A tyrosine, set in a strand among mostly hydrophobic neighbors, was the only aromatic residue at the site on R-phenyllactate dehydratase activator that a 64-residue, three-helix minibinder was designed to cover. Everything said here about structures and binding came from computed predictions, not from measurement.

Target sequence: MDKCYLGVDIGSISTKGVIVNENNKIIAEKYIWTEGDPINAVEEVIHDLKKQVEGKNIKVKAVGTTGSARKLIGTILNAQVIKNEITAHAIGTISIYPDVRTIFEIGGQDSKIILIEDGIVVDYAMNTLCAAGTGSFLSSQAERLGLKVEQFGEFALKSKKPTRIAARCTVFAESDLVHKAQIGYKKEDIVAGLCRAVVTNYLNNVGKGKRIKAPIVFQGGVSKNIGVIKAFEEETGEKIYVDKYAHLMGALGVAILAKNSGKEQDFDFDIVEMNFETRGVECGKCANNCEIICIYKNDDLIDAWGNKCDNGAVV

Starting binder sequence: MKEETYDRLEEVIDLAESVFDKEEYYKFMNGQMEEFKKEGGQSVYEYYKKAKEYLEKLKEEKNR

Modelled complex:
Amino acid sequence: MDKCYLGVDIGSISTKGVIVNENNKIIAEKYIWTEGDPINAVEEVIHDLKKQVEGKNIKVKAVGTTGSARKLIGTILNAQVIKNEITAHAIGTISIYPDVRTIFEIGGQDSKIILIEDGIVVDYAMNTLCAAGTGSFLSSQAERLGLKVEQFGEFALKSKKPTRIAARCTVFAESDLVHKAQIGYKKEDIVAGLCRAVVTNYLNNVGKGKRIKAPIVFQGGVSKNIGVIKAFEEETGEKIYVDKYAHLMGALGVAILAKNSGKEQDFDFDIVEMNFETRGVECGKCANNCEIICIYKNDDLIDAWGNKCDNGAVV
Amino acid sequence: MKEETYDRLEEVIDLAESVFDKEEYYKFMNGQMEEFKKEGGQSVYEYYKKAKEYLEKLKEEKNR
Repeated sequence: MDKCYLGVDIGSISTKGVIVNENNKIIAEKYIWTEGDPINAVEEVIHDLKKQVEGKNIKVKAVGTTGSARKLIGTILNAQVIKNEITAHAIGTISIYPDVRTIFEIGGQDSKIILIEDGIVVDYAMNTLCAAGTGSFLSSQAERLGLKVEQFGEFALKSKKPTRIAARCTVFAESDLVHKAQIGYKKEDIVAGLCRAVVTNYLNNVGKGKRIKAPIVFQGGVSKNIGVIKAFEEETGEKIYVDKYAHLMGALGVAILAKNSGKEQDFDFDIVEMNFETRGVECGKCANNCEIICIYKNDDLIDAWGNKCDNGAVV
Repeated sequence: MKEETYDRLEEVIDLAESVFDKEEYYKFMNGQMEEFKKEGGQSVYEYYKKAKEYLEKLKEEKNR
């Protein structure tokens, strides 16, 4: 019976789960869209992870949760560790890159930068990406140019003279890219220009005012695009590291934190089969009128949050 | 020391989430931390401490 540890990262956009062994190696993983329903998303993730480890002689001895819904899901999963996403991403990345100084993260709709010195978070920023800086936008532009999404990054690497594209959201949405292809710009030059524009946009928003130092690790779904990786290398003048599991770093980090907590309890994968419900109620005790989220297990109130002061506490 | 600094960051984030809605939270985490860095000098622990003190005071004001 080998001890393992579960980490769950429940964001507004995506929900991720990993199971790691005692050496911090991922033995099962799942990534799905949250689709506005974190309880359902976690149920799907847990169910899938259970299938992946069926027949293996392992036992999950601790659970950690992170992300925007970490408290809700931590309650549901009876987690031993509940940690903020900045800490989780930092710990997960440091476990693979002990000397990391900068983490770039570009996800579906959000981005972040985390600066690290001697294994400690010293600075960070978060922002919502504009639509033009997302992976879905890059996929859409590849399709309009007649390229397969998986070829996009490799085509960018062929470019010797990337097309200049302004790195503002309003410019990204222009049909100018199709026009450039029609008047003879090479597709690889256009695609390389898009990758550079994405990087410039990120650095001018989330990275603005940040002292970026190497080693640099790039994470999130966009980190799989080698054209964007190359554009980051060109813009920063530094090597950009991307792990195989760059899309799972928050889940990895909180699994490691759960392992190191010393708090052990056998995890029952079937806990997600219980009836969990949330209800919103209004506090009504002051002008803030906070929306309090109450969680019920089989009709019993077991937790609540959203109150901004103690007068709104329901548990 | 590392554990203490991460513990303080956890306290800051928990407090910020308890007193702010989502829009206010991002504004605080991205903007107001710069003010505490200016006041607290170069120590990461010190400016997280100042952020915690600010949020505790704000929480008390909201309890009135």

In the starting model, the binder's first helix lay against target I120, V121 and that tyrosine, Y124, and reached to N84 and R70. The second helix met target M126, and the third met V122. Each design was compared with the parent sequence, meaning the best one found up to that point.

The first design made the replacement I13E in helix 1, where the isoleucine had rested against target N84. It came out ahead in the prediction and became the parent sequence. The glutamate kept that contact, leaned on target Y124 and hydrogen-bonded to it, so a polar tip probably suited this polar spot better. Elsewhere, binder L9 reached target I86 and binder D14 paired with target K71, while binder N30 drew away from target M126.

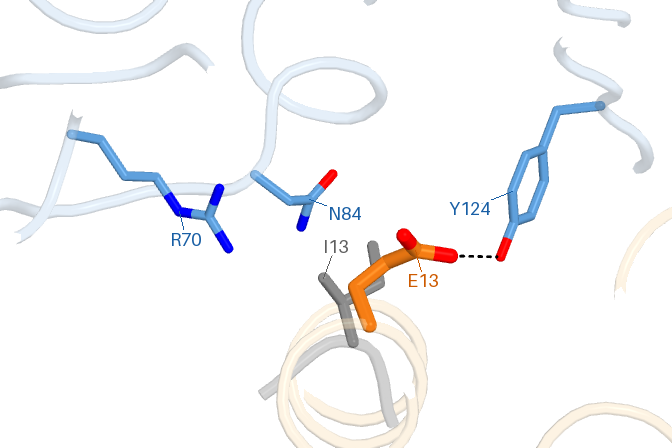
I13E near target R70, N84 and Y124, with the old side chain in gray, the new one in orange and target residues in blue. Only one of the repeated predictions is pictured each time, with dashes for its possible hydrogen bonds; a bond that most other predictions lack is treated as absent in the text.

N30K changed a helix 2 asparagine that now only grazed target M126 and N127. The calculation strongly disfavored it, and no reliable binding arrangement emerged. A long, charged side chain may have fitted poorly so near the target strand.

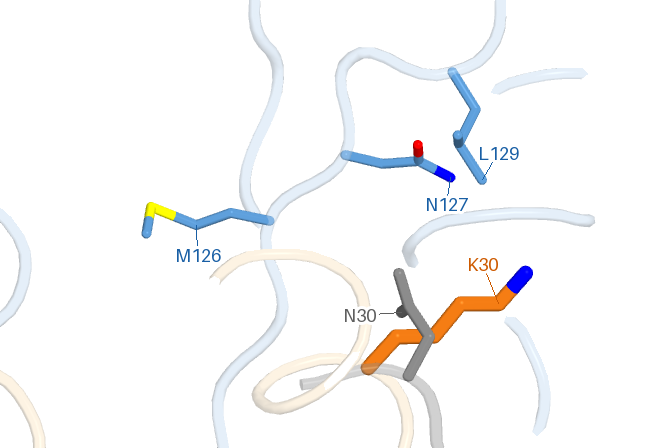
N30K, laid onto the parent's pose, with target M126, N127 and L129.

In helix 3, Y47L replaced a tyrosine that lay against target V122 and hydrogen-bonded to its backbone. This was predicted to destabilize the complex severely, leaving the binder's placement uncertain. Leucine is shorter and has no hydroxyl, which suggested that greasiness alone was not enough here.

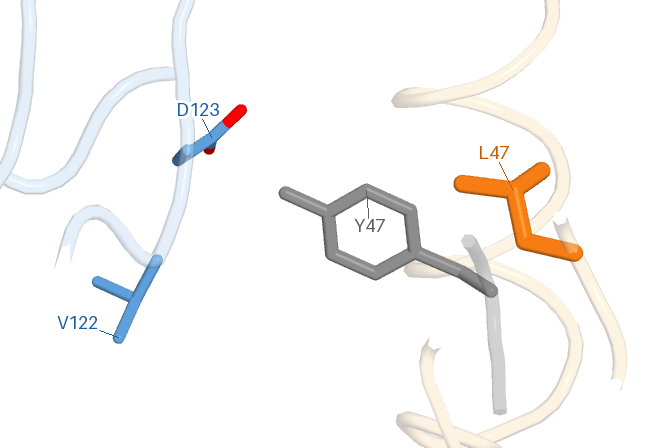
Y47L with target V122 and D123.

Y25W enlarged a helix 2 ring that sat on target M126. The design fell far behind in the prediction and could not be docked with confidence. Perhaps the bulkier indole did not fit the space the tyrosine had occupied.

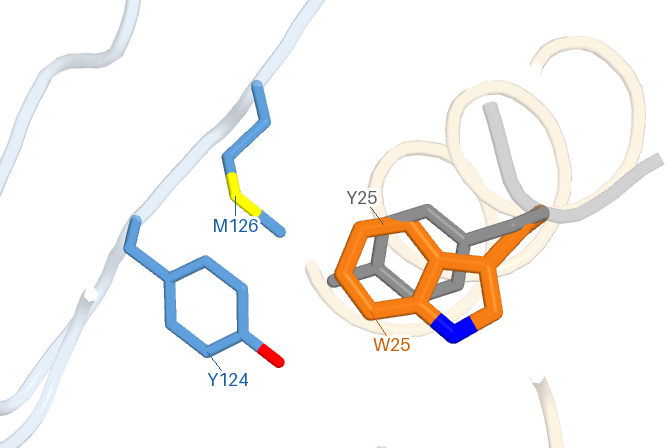
Y25W with target Y124 and M126.

K2E reversed the charge of a helix 1 lysine that touched target I120 and hydrogen-bonded to the backbone of target D118. The result was expected to be a much weaker binder. Glutamate still touched I120, but the hydrogen bond was gone. A carboxylate cannot donate to a backbone carbonyl, and the nearby aspartate may also have repelled it.

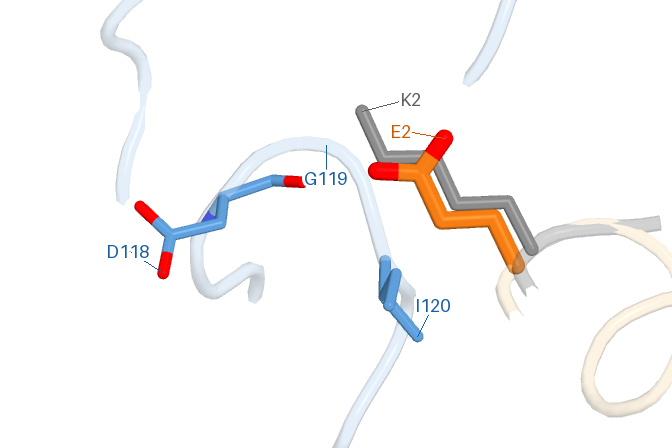
K2E with target D118, G119 and I120.

One helical turn along, T5V replaced a threonine in contact with target I120. The calculation was essentially indifferent, so the parent sequence was retained. Valine, nearly the same shape, made the same contact, implying that the threonine hydroxyl had contributed little.

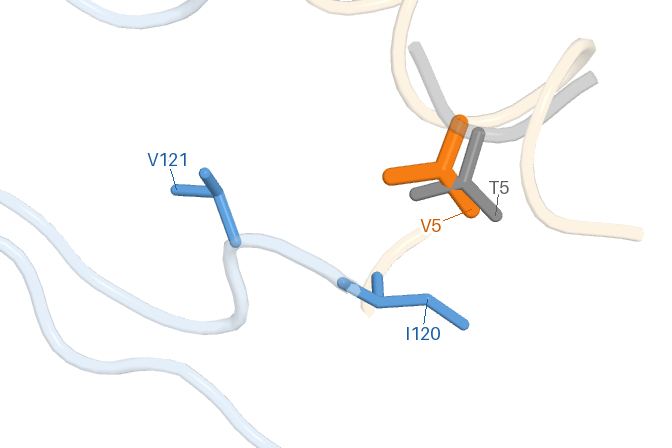
T5V with target I120 and V121.

E17Q neutralized a helix 1 glutamate that formed salt bridges with target R70 and K71. The replacement was computed to be unfavorable. Glutamine managed only a hydrogen bond to R70, and links from binder K22 to target D110 and from binder Y48 to target V121 also vanished. This basic patch apparently preferred a full negative charge.

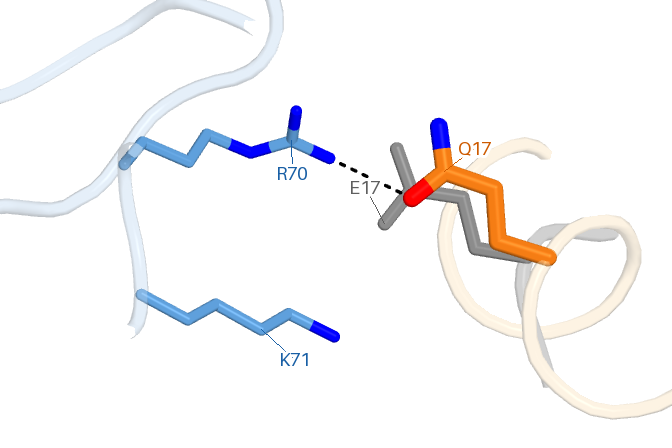
E17Q with target R70 and K71.

Late in helix 3, K59I replaced a lysine that just brushed target K308. The design came out behind in the prediction. Isoleucine brushed K308 just as lightly, so the contacts offered no explanation.

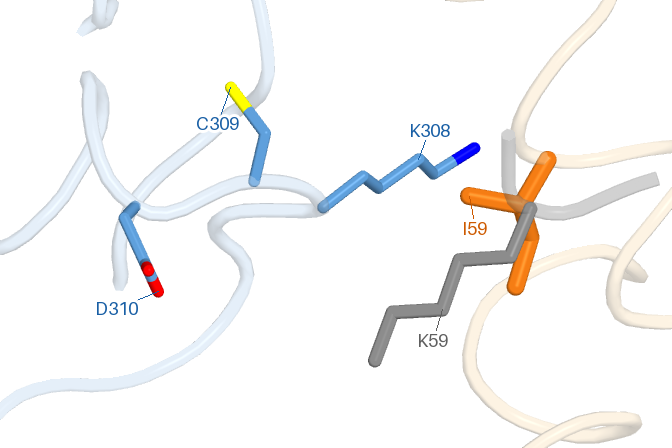
K59I with target K308, C309 and D310.

N30D returned to the asparagine at the fringe of target M126 and N127, keeping its size but making it acidic. It was computed to be highly unfavorable, with no dependable model of the complex. Since lysine had also fared badly, a neutral amide, able to both donate and accept hydrogen bonds, seemed preferable to either charge.

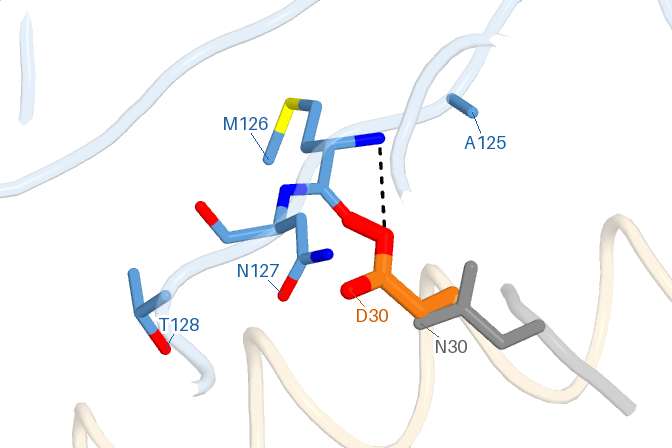
N30D with target A125, M126, N127 and T128.

F20V shrank a binder loop residue that had no consistent contact with the target. A large destabilization of the complex was predicted. Valine made no steady contact either, but the binder shifted. It gained contacts with target A125 and V122 while losing the salt bridges from binder E34 to target K210 and from binder K37 to target D123. The phenylalanine may have helped hold the helices in position.

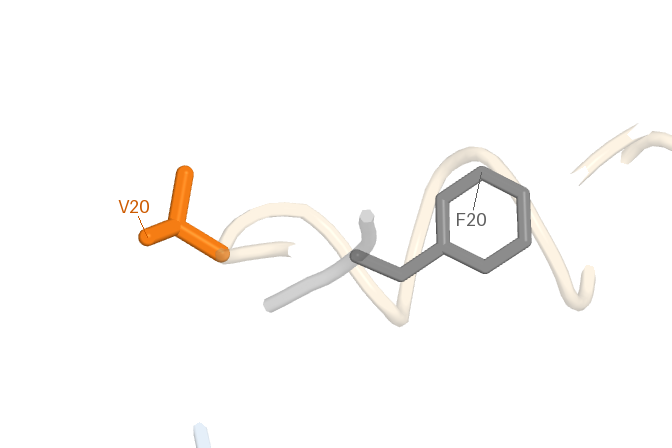
F20V, with the old binder laid onto the new pose and no target residue close enough to draw.

L9Q put an amide in place of a helix 1 leucine nestled among target I86, V121 and Y124. It was heavily disfavored by the calculation, which settled on no convincing complex. Burying a polar group in this hydrophobic cluster would probably have cost it its hydrogen bonds to water with little in return.

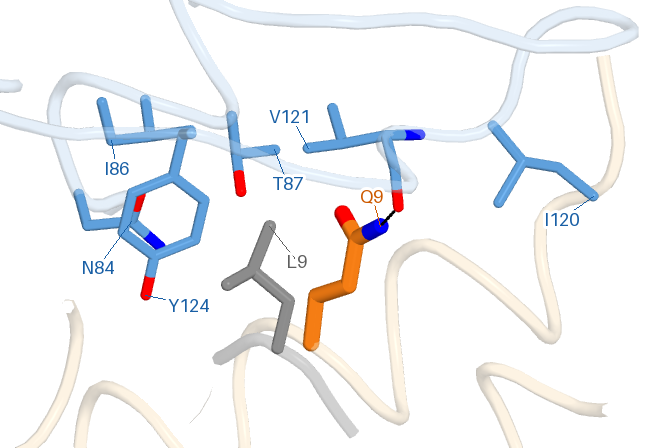
L9Q with surrounding target residues, including I86, V121 and Y124.

T5Y placed an aromatic ring where the threonine touched target I120. This replacement was predicted to stabilize the complex and joined I13E in the parent sequence. The tyrosine's partner was still I120. Because the similarly sized valine had made little difference, the gain plausibly came from a broader side chain covering more of that isoleucine.

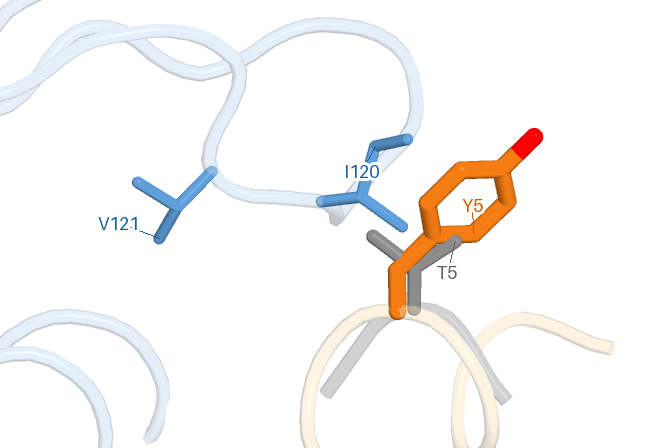
T5Y with target I120 and V121.

M33S shortened a helix 2 methionine that only skimmed target Y124. The design was expected to be a far weaker binder, and its position on the target could not be established. So slight a contact hardly accounted for this, although the methionine may have supported the binder's own packing.

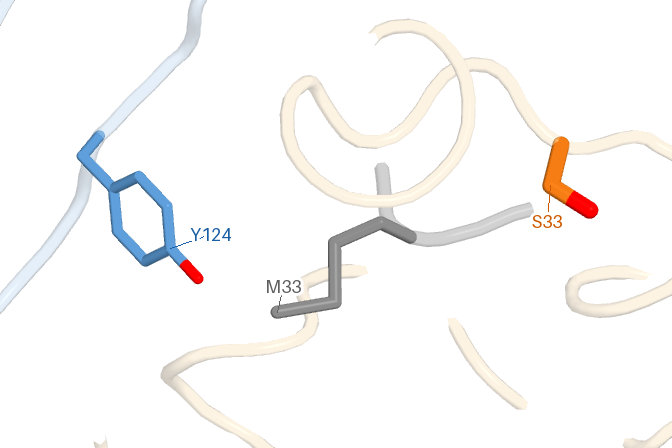
M33S, laid onto the parent's pose, with target Y124.

N30K was then tested in the new parent sequence, where the asparagine hydrogen-bonded to the backbone of target M126 and lay against N127. Once more it came out far behind in the prediction, without a trustworthy pose. The repeat supported the inference that a compact, neutral amide suited this stretch of backbone.

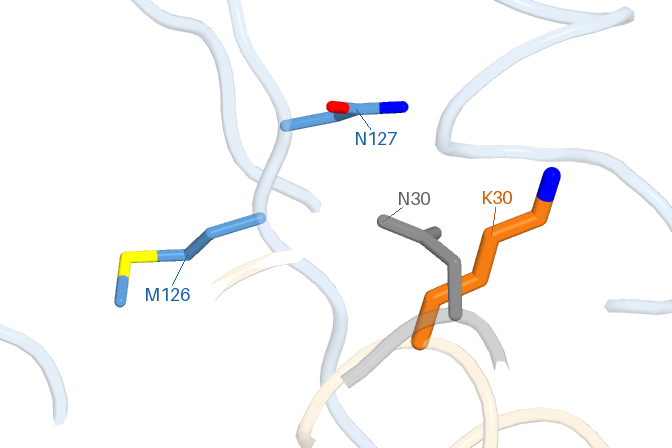
N30K, laid onto the updated parent's pose, with target M126 and N127.

R64Q altered the binder's C-terminal residue, which had no lasting contact with the target. The predicted binding was about unchanged, and the replacement was not kept. Glutamine found no steady partner either, and a contact between binder Y26 and target D110 disappeared at no evident cost.

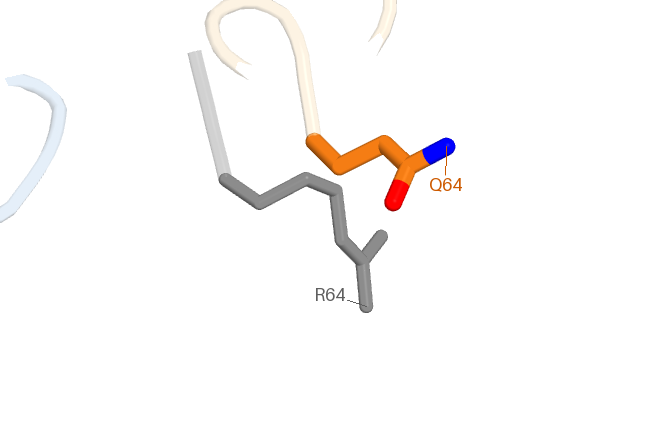
R64Q, with no target residue close enough to draw.

The best design carried I13E and T5Y. It came out far ahead of the starting binder in the prediction, with a confidently modelled interface.

Final binder sequence: MKEEYYDRLEEVEDLAESVFDKEEYYKFMNGQMEEFKKEGGQSVYEYYKKAKEYLEKLKEEKNR

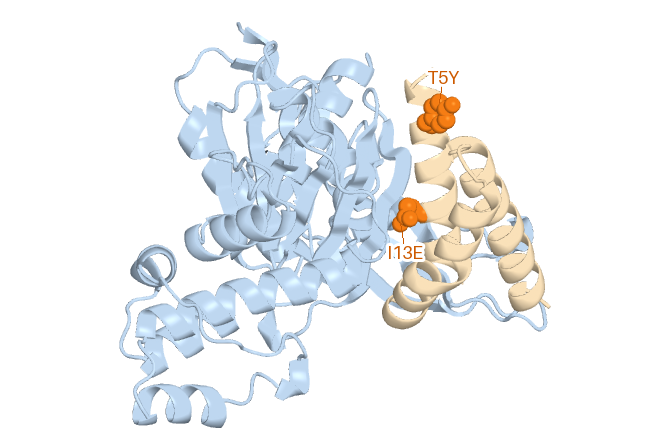
The final complex, with the target in pale blue, the binder in pale orange and the side chains that differ from the start as orange spheres.

Overall, the predictions favored hydrophobic coverage of the target strand, bordered by well-matched polar groups. They preferred leucine at binder position 9 against target I86, V121 and Y124, a large ring at 5 over target I120, and tyrosine at 25 on target M126. Along the target backbone, they favored side chains able to donate hydrogen bonds: binder K2 to D118, N30 to M126 and Y47 to V122. Glutamate was preferred at binder 13, beside target N84 and Y124, and at 17, facing target R70. Binder Y6 and Y26 also made extensive contacts but were never varied.

The calculations argued against a polar residue at binder position 9, an acid at 2, either charge at 30, loss of charge at 17, tryptophan at 25 and leucine at 47. They also favored keeping binder F20, M33 and K59, whose predicted importance was greater than their scant contact with the target suggested.